User: How can a nanobody grip a stretch of β-strands where greasy side chains lie among amides and acidic loops? The target is an extradiol dioxygenase from Gammaproteobacteria.

Target sequence: MAICRVDTVSIPVSDQNQALQFYRDVLGFELIRDHAESQQTRWVQLVPKGAETTISLVKPFAGMEAGGIQGLVVQTYDIQSTHQELTGRGVALSEIITMMEGRFATFNDPDGNGWVLIESTGSMLA

Starting nanobody: DVQLVESGGGLVQPGGSLRLSCAASESISRYNLMAWYRQGPGEQRELVAVILSFGFAFYADSVKGRFTISRDNAKNMVYLLMSNLRPEDTAVYYCNRDTNAPWGQGTQVTVSS

Computed backbone of the complex, before any changes:
């Protein structure tokens, strides 16, 4: 009966097509589901390549606002290279911030959902 | 562009405390981070502390354990509580959301024996 993993995190977006373009085509996440349950319910699910925990791009429901989530975190093995690549694709990233705990930068999706990009060193932030 | 106004600086003895304030002209609740920087005489502006939108704070090694950054989204304010001040903390202090936004005039902190 043990919980074995986080399956998906719901990301509230105003337009699922716009968000899909961002997460798949700009961030490079793999689309694993795009399925209409009804005319008003569309299941859009993506994952960083090789990862298990997914995100679901959802229209806001009870108490949510599109763009209302902060504190989503993703890792990269090379933040300089990733920052350059994403900036070149039109992502408005912050500068790379270097602290004792490691390096990171921030960005928003088109609706304002806030992400932190951290550099995986295999050490201090784990 | 957001307007950021720093205040709360002054002259203080070593070991003293000050609280700096940063008043924003617009809502800061959706900013991913707010930060304090400082610039000593003839030096480049350096990052001192960062607070993320969800409240996690990070500090330069030189101030860790002595400074505390905080934010009050309801008042559109960012604070820097500085304790156990040292002469090397003497600088003009600036808040910003990143280094490319317009800088305010800053607030002078002078730590002198």
């Amino acid at each position: 009966m043990a919980i074995c993993r986080v399956d998906t995190v719901s990301i509230p977006v105003s337009d699922q097509n716009q968000a899909l373009q961002f997460y798949r085509d700009v961030l490079g996440f793999e689309l694993i589901r795009d399925h209409a349950e009804s005319q008003q319910t569309r299941w859009v699910q993506l994952v960083p390549k090789g990862a298990e925990t997914t995100i679901s791009l959802v229209k806001p429901f009870a108490g949510m606002e599109a763009g209302g989530i902060q504190g989503l975190v993703v890792q990269t093995y090379d933040i300089q290279s990733t920052h350059q690549e994403l900036t070149g694709r039109g992502v408005a990233l912050s500068e790379i911030i270097t602290m004792m705990e490691g390096r990171f930068a921030t960005f928003n999706d088109p609706d304002g959902n806030g992400w932190v990009l951290i550099e995986s060193t295999g050490s201090m932030l784990a | 562009d957001v307007q950021l106004v720093e205040s709360g600086g002054g002259l203080v003895q070593p070991g003293g405390s000050l609280r700096l304030s940063c008043a924003a002209s617009e809502s800061i609740s959706r900013y991913n981070l707010m930060a304090w920087y400082r610039q000593g005489p003839g030096e480049q502006r350096e990052l001192v502390a960062v607070i993320l939108s969800f409240g996690f704070a990070f500090y330069a090694d030189s101030v860790k354990g002595r400074f505390t950054i905080s934010r009050d989204n309801a008042k559109n304010m960012v604070y820097l509580l500085m304790s156990n001040l040292r002469p090397e903390d003497t600088a003009v202090y600036y808040c910003n959301r990143d280094t490319n936004a317009p800088w305010g005039q800053g607030t002078q902190v002078t730590v002198s024996s």

Model: It has to cover nonpolar surface while satisfying the polar groups nearby. Everything described here, structures and outcomes alike, comes from a predictive model, and real binding may differ. Numbering is sequential along each chain, with no antibody scheme.

At the start, the binder's CDR1 hydrogen-bonds to the target, and its CDR2 phenylalanines lie against target V116, M99 and F104. Framework K64 forms a salt bridge with target E101. Each design is compared with the incumbent, the leading sequence at that point.

User: What does R30K/N32R do in CDR1?

Model: It is predicted to be strongly deleterious. Binder R30 originally hydrogen-bonds to the backbone of target G67 and D111, and binder N32 to target N108 and the F107 backbone. The mutant has no reliable placement. Arginine may be too long for position 32, but this pair cannot separate the mutations.

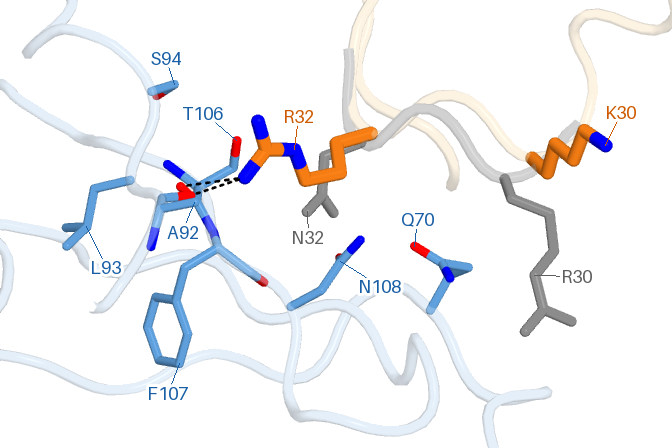
R30K/N32R near target Q70, T106 and N108, with old side chains gray, new ones orange and target residues blue. These views use one predicted model apiece and draw its polar contacts as dashes; the discussion ignores those that don't recur across predictions.

User: And N32G/F58P?

Model: It comes out ahead in the prediction and becomes the incumbent. Glycine gives up the asparagine's hydrogen bonds and only grazes target Q70, T106 and V116. In CDR2, proline keeps the contacts with target M99 and F104 but loses E101. Binder L33 now meets target T106, and framework L47 reaches target I97. Smaller residues may let the surfaces settle together, though neither mutation can be credited alone.

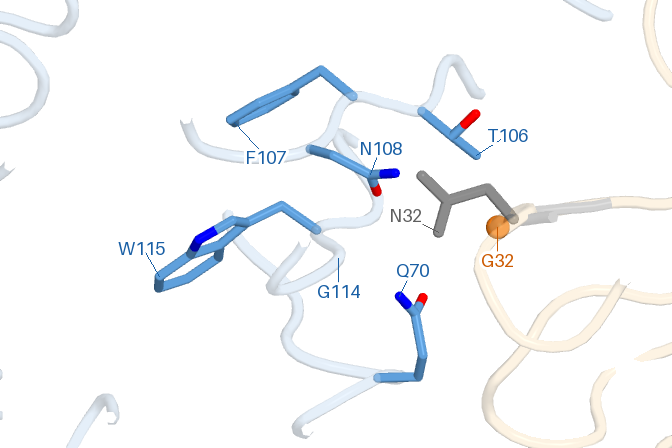
N32G beside target Q70, T106 and N108.

User: What if that proline becomes leucine, P58L?

Model: The predicted effect is neutral, so proline stays. Leucine adds target E101 to the M99 and F104 contacts, while binder S53 trades its hydrogen bond to the target G71 backbone for one to Q70. The gains and losses may cancel.

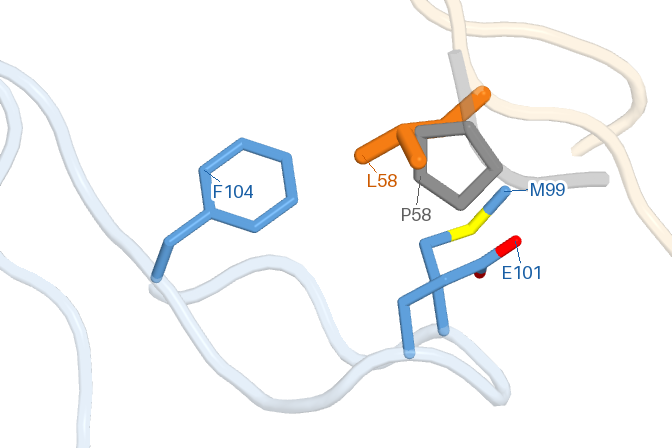
P58L with target M99, E101 and F104.

User: How about N100K in CDR3?

Model: It performs about equally in silico and is not kept. Neither asparagine nor lysine touches the target consistently, so the new charge has no steady partner.

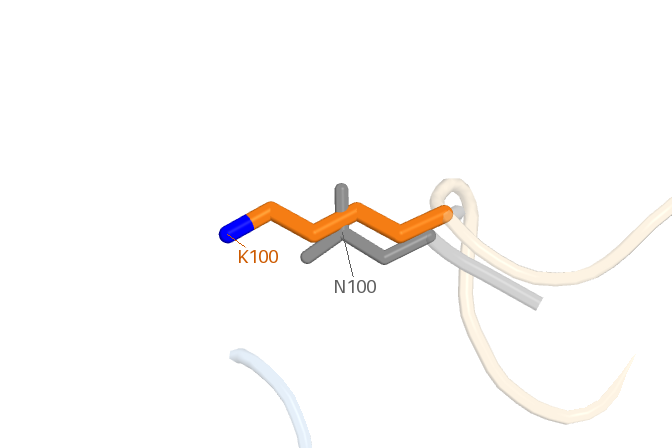
N100K, with no target residue close enough to draw.

User: What happens with R30K/Y59V?

Model: This design is predicted to be beneficial, and both mutations carry forward. Binder R30 has a backbone hydrogen bond with target Q70, whereas lysine only brushes Q70 and N108. At CDR2 position 59, tyrosine and valine both skim target M99 and E101. Binder V50 gains contact with target M99 as binder L47 leaves I97. These shifts do not clearly explain the gain, but lysine's acceptance here casts suspicion on N32R in the earlier pair.

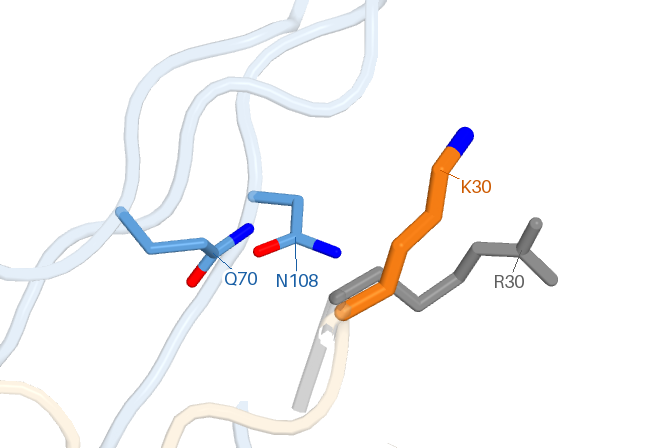
R30K near target Q70 and N108.

User: And S53K, in CDR2?

Model: It falls far behind in the prediction. Serine hydrogen-bonds to the target G71 backbone, while lysine just rests against Q70. Binder F54 also loses target V73, and binder F56 loses target E101. A short hydroxyl side chain probably lets the loop approach the backbone more closely than a long cation can.

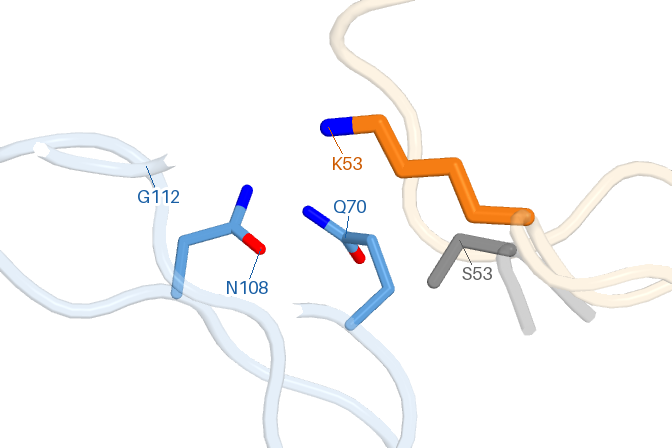
S53K near target Q70 and N108, with the old binder laid onto the new pose.

User: What about G32T/D98S?

Model: The predicted effect is strongly negative. Threonine gains a hydrogen bond to target Q70 and contact with T106. In CDR3, however, serine loses the aspartate's hydrogen bond to the target E95 backbone, and binder T99 loses its bonds to E95 too. Removing an acid beside a glutamate might seem helpful, but that anchoring may outweigh the repulsion. Added bulk at 32 could also be responsible.

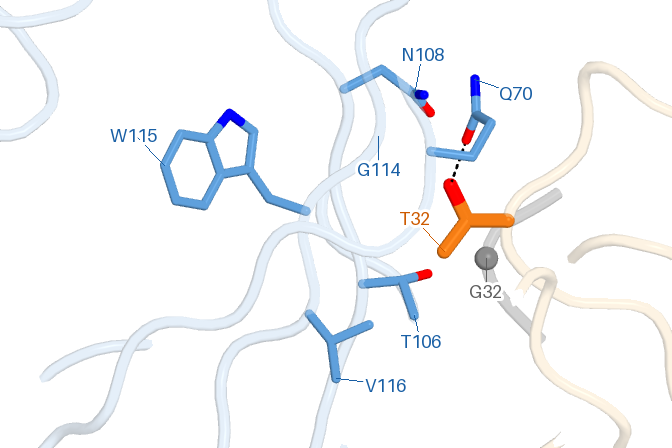
G32T among target Q70, T106 and V116.

User: How does G32M fare by itself?

Model: It is much less likely to bind, by the model. Glycine's light contacts with target Q70, T106 and V116 give way to no dependable binding arrangement. This isolates position 32, and suggests too little room for a long side chain, even a flexible, nonpolar one.

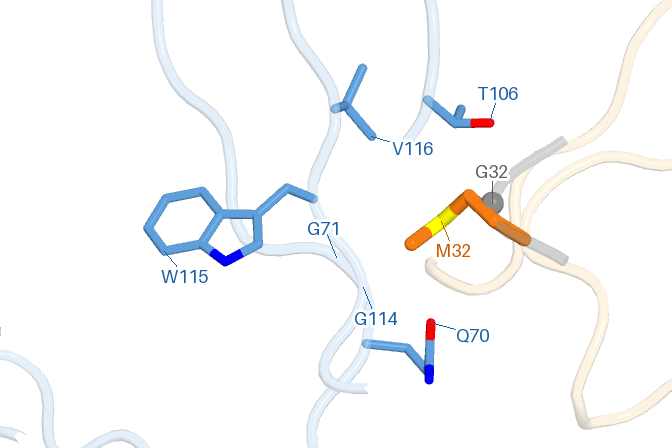
G32M near target Q70, T106 and V116.

User: What does L33Y/D98Y do?

Model: It underperforms badly in silico. In CDR1, leucine sits against target T106, whereas tyrosine lies against S94 and I97. The tyrosine at binder position 98 has no lasting contact, so the aspartate's bond to target E95 is gone. Either loss could matter.

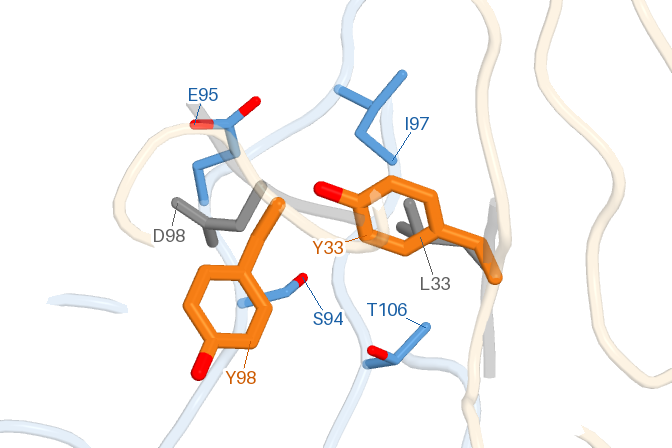
L33Y/D98Y with target S94, E95, I97 and T106.

User: And L33D/D98Y?

Model: It is predicted to be severely deleterious. The model cannot place the binder with confidence, so neither the contact with target T106 nor the bond to E95 can be traced. Burying a carboxylate where leucine sits would plausibly be costly, but D98Y is common to both designs and could account for much of the damage.

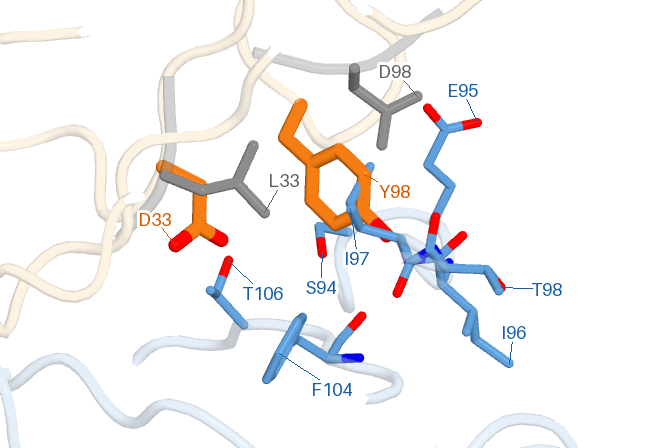
L33D/D98Y laid onto the earlier design's pose, near target E95, I97 and T106.

User: What about F54Y in CDR2?

Model: The predicted effect is positive, making this the incumbent. Both rings lie against target G71, V73 and V116, so tyrosine preserves the aromatic fit to this nonpolar patch. Its hydroxyl might suit the patch's solvent-facing edge, but no new hydrogen bond appears, and the contacts leave the gain unexplained.

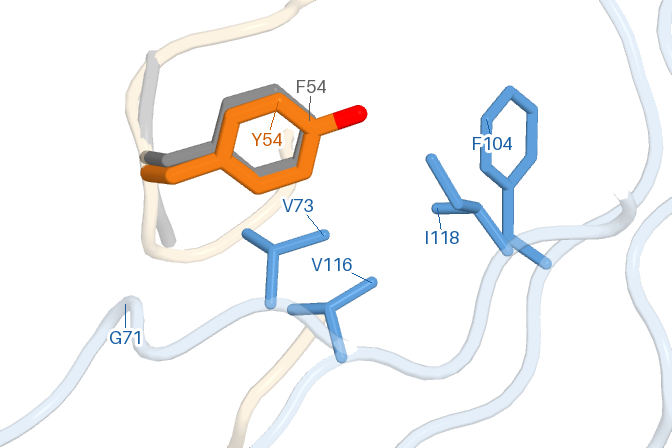
F54Y with target G71, V73 and V116.

User: How does P58L do on this background?

Model: Here it comes out behind in the prediction. Proline touches target M99, and leucine adds E101 and F104. But binder S53 again swaps the target G71 backbone for Q70, binder Y54 loses target V73, and binder V50 loses target I97. Leucine seems to gain local contact by shifting the rest of CDR2, a trade that was even before and is now unfavorable.

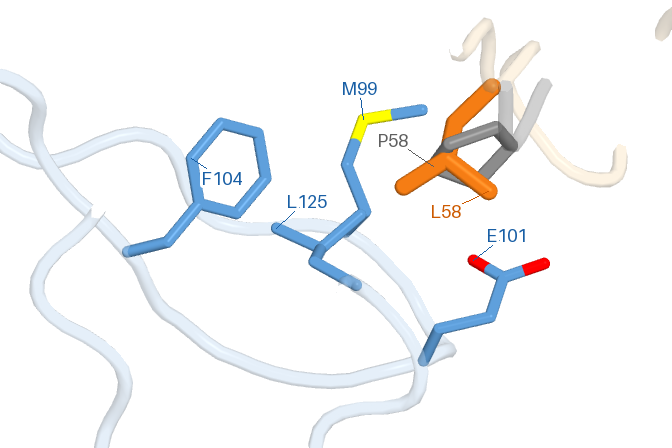
P58L near target M99, E101 and F104.

User: And F56I/P58L together?

Model: The pair underperforms in silico. In CDR2, F56 lies against target E101 and F104, while isoleucine makes no steady contact. Leucine reaches both, but binder S53 loses the target G71 backbone and binder V50 leaves target I97 and M99. Since P58L alone is also behind, the cost of F56I is unclear.

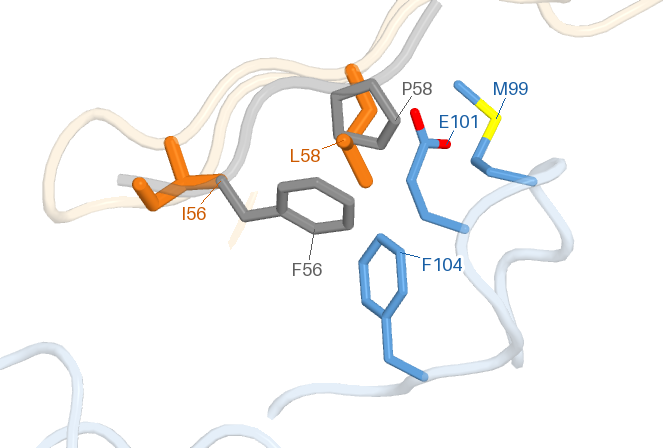
F56I/P58L with target M99, E101 and F104.

User: What does G55D do?

Model: It is predicted to be deleterious. Neither residue at this CDR2 position holds a contact with the target, so contacts offer no explanation. Glycine may permit a turn that aspartate strains, or the charge may be unwelcome facing an acidic target.

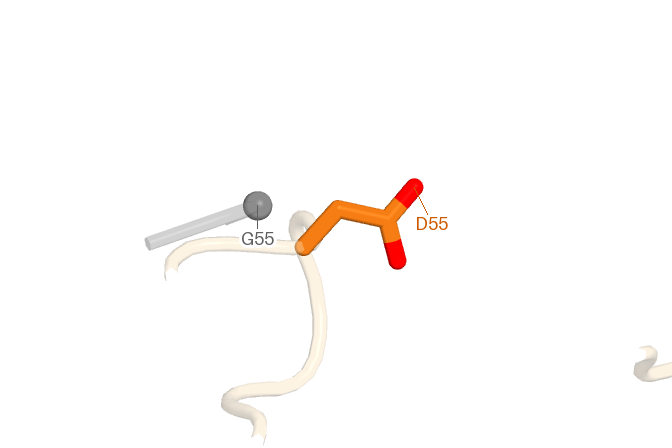
G55D, with no target residue near enough to show.

User: How about F56I/N100K?

Model: By the model, it is less likely to bind. Isoleucine gives up the ring's contacts with target E101 and F104 and merely grazes L125, although binder P58 picks up F104. Binder position 100 stays out of contact. N100K was neutral on an earlier background, so losing the broad aromatic surface is the likelier cause.

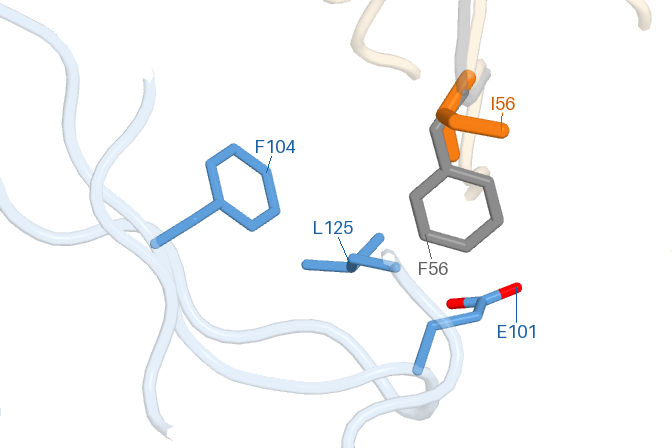
F56I near target E101, F104 and L125.

User: And A57T/P58L?

Model: The predicted effect is negative, and large. Neither alanine nor threonine at CDR2 position 57 engages the target. Leucine again spans target M99, E101 and F104, while binder L33 loses target T106 and binder V50 loses target I97 and M99. The drop exceeds that of P58L alone, suggesting that a branched residue at 57 further disturbs the loop.

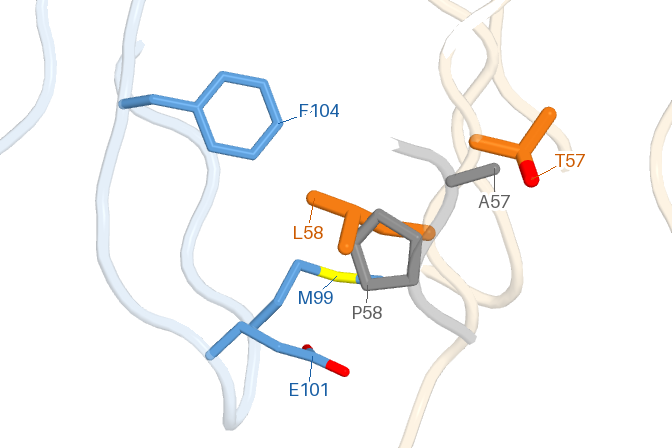
A57T/P58L near target M99, E101 and F104.

User: What happens with P58L/N100K?

Model: It trails the incumbent in the prediction. Binder K100 makes a backbone hydrogen bond with target E95, which the asparagine lacks, but no salt bridge. Leucine adds its usual contacts, and the binder again loses its hold on target V73, I97 and the G71 backbone. The extra bond apparently does not compensate.

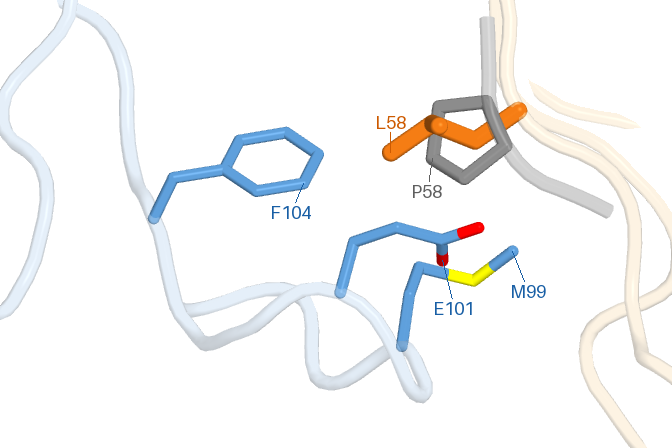
P58L beside target M99, E101 and F104.

User: What about S53H/T99N?

Model: It is far less likely to bind, by the model. Binder S53 hydrogen-bonds to the target G71 backbone, and T99 in CDR3 both touches and hydrogen-bonds to target E95. With both replaced, no convincing complex emerges. Histidine may crowd position 53, as lysine seems to, but T99N's share is unknown.

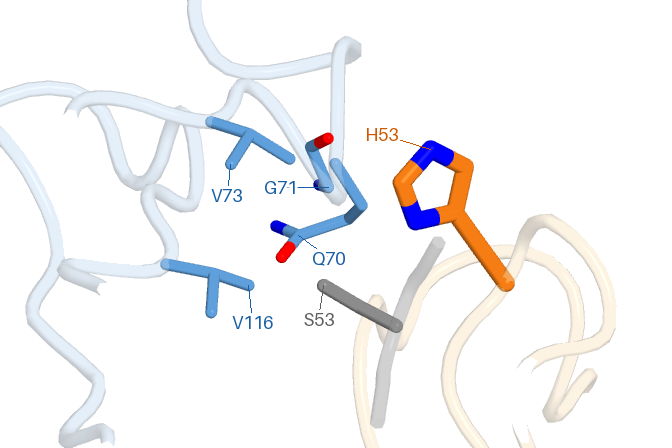
S53H near target Q70, G71 and V73.

User: Which design leads overall, and what does this target want?

Model: The leader carries R30K/N32G/F54Y/F58P/Y59V. It comes out far ahead of the start in the prediction, with a confidently modelled interface.

Final nanobody: DVQLVESGGGLVQPGGSLRLSCAASESISKYGLMAWYRQGPGEQRELVAVILSYGFAPVADSVKGRFTISRDNAKNMVYLLMSNLRPEDTAVYYCNRDTNAPWGQGTQVTVSS

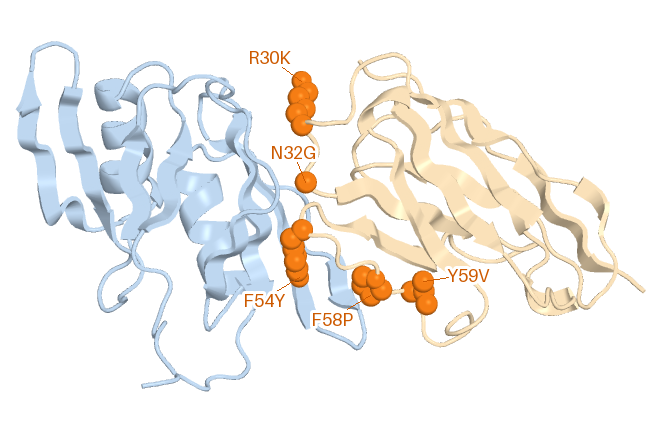
The final complex, with the target pale blue, the binder pale orange and side chains differing from the start as orange spheres.

The predictions favor nonpolar cover over the target's strands. Binder 54 suits an aromatic, preferably tyrosine, against target G71, V73 and V116, and binder 56 suits phenylalanine against target E101 and F104. Binder L33 covers target T106, while binder L47, V50, L52 and P58 together cover target I97, M99 and F104.

Polar anchors surround this core. Binder S53 bonds to the target G71 backbone, binder K30 has a backbone hydrogen bond with target N108, and binder K64 pairs with target E101. Binder D98 and T99 hold target E95, though they are only ever mutated alongside other positions.

The predictions also favor compact loops, with glycine at binder 32 and 55, alanine at 57 and proline at 58. They argue against long side chains at 32 and 53, aspartate at 55, and extra contacts that come at the expense of the neighboring ones.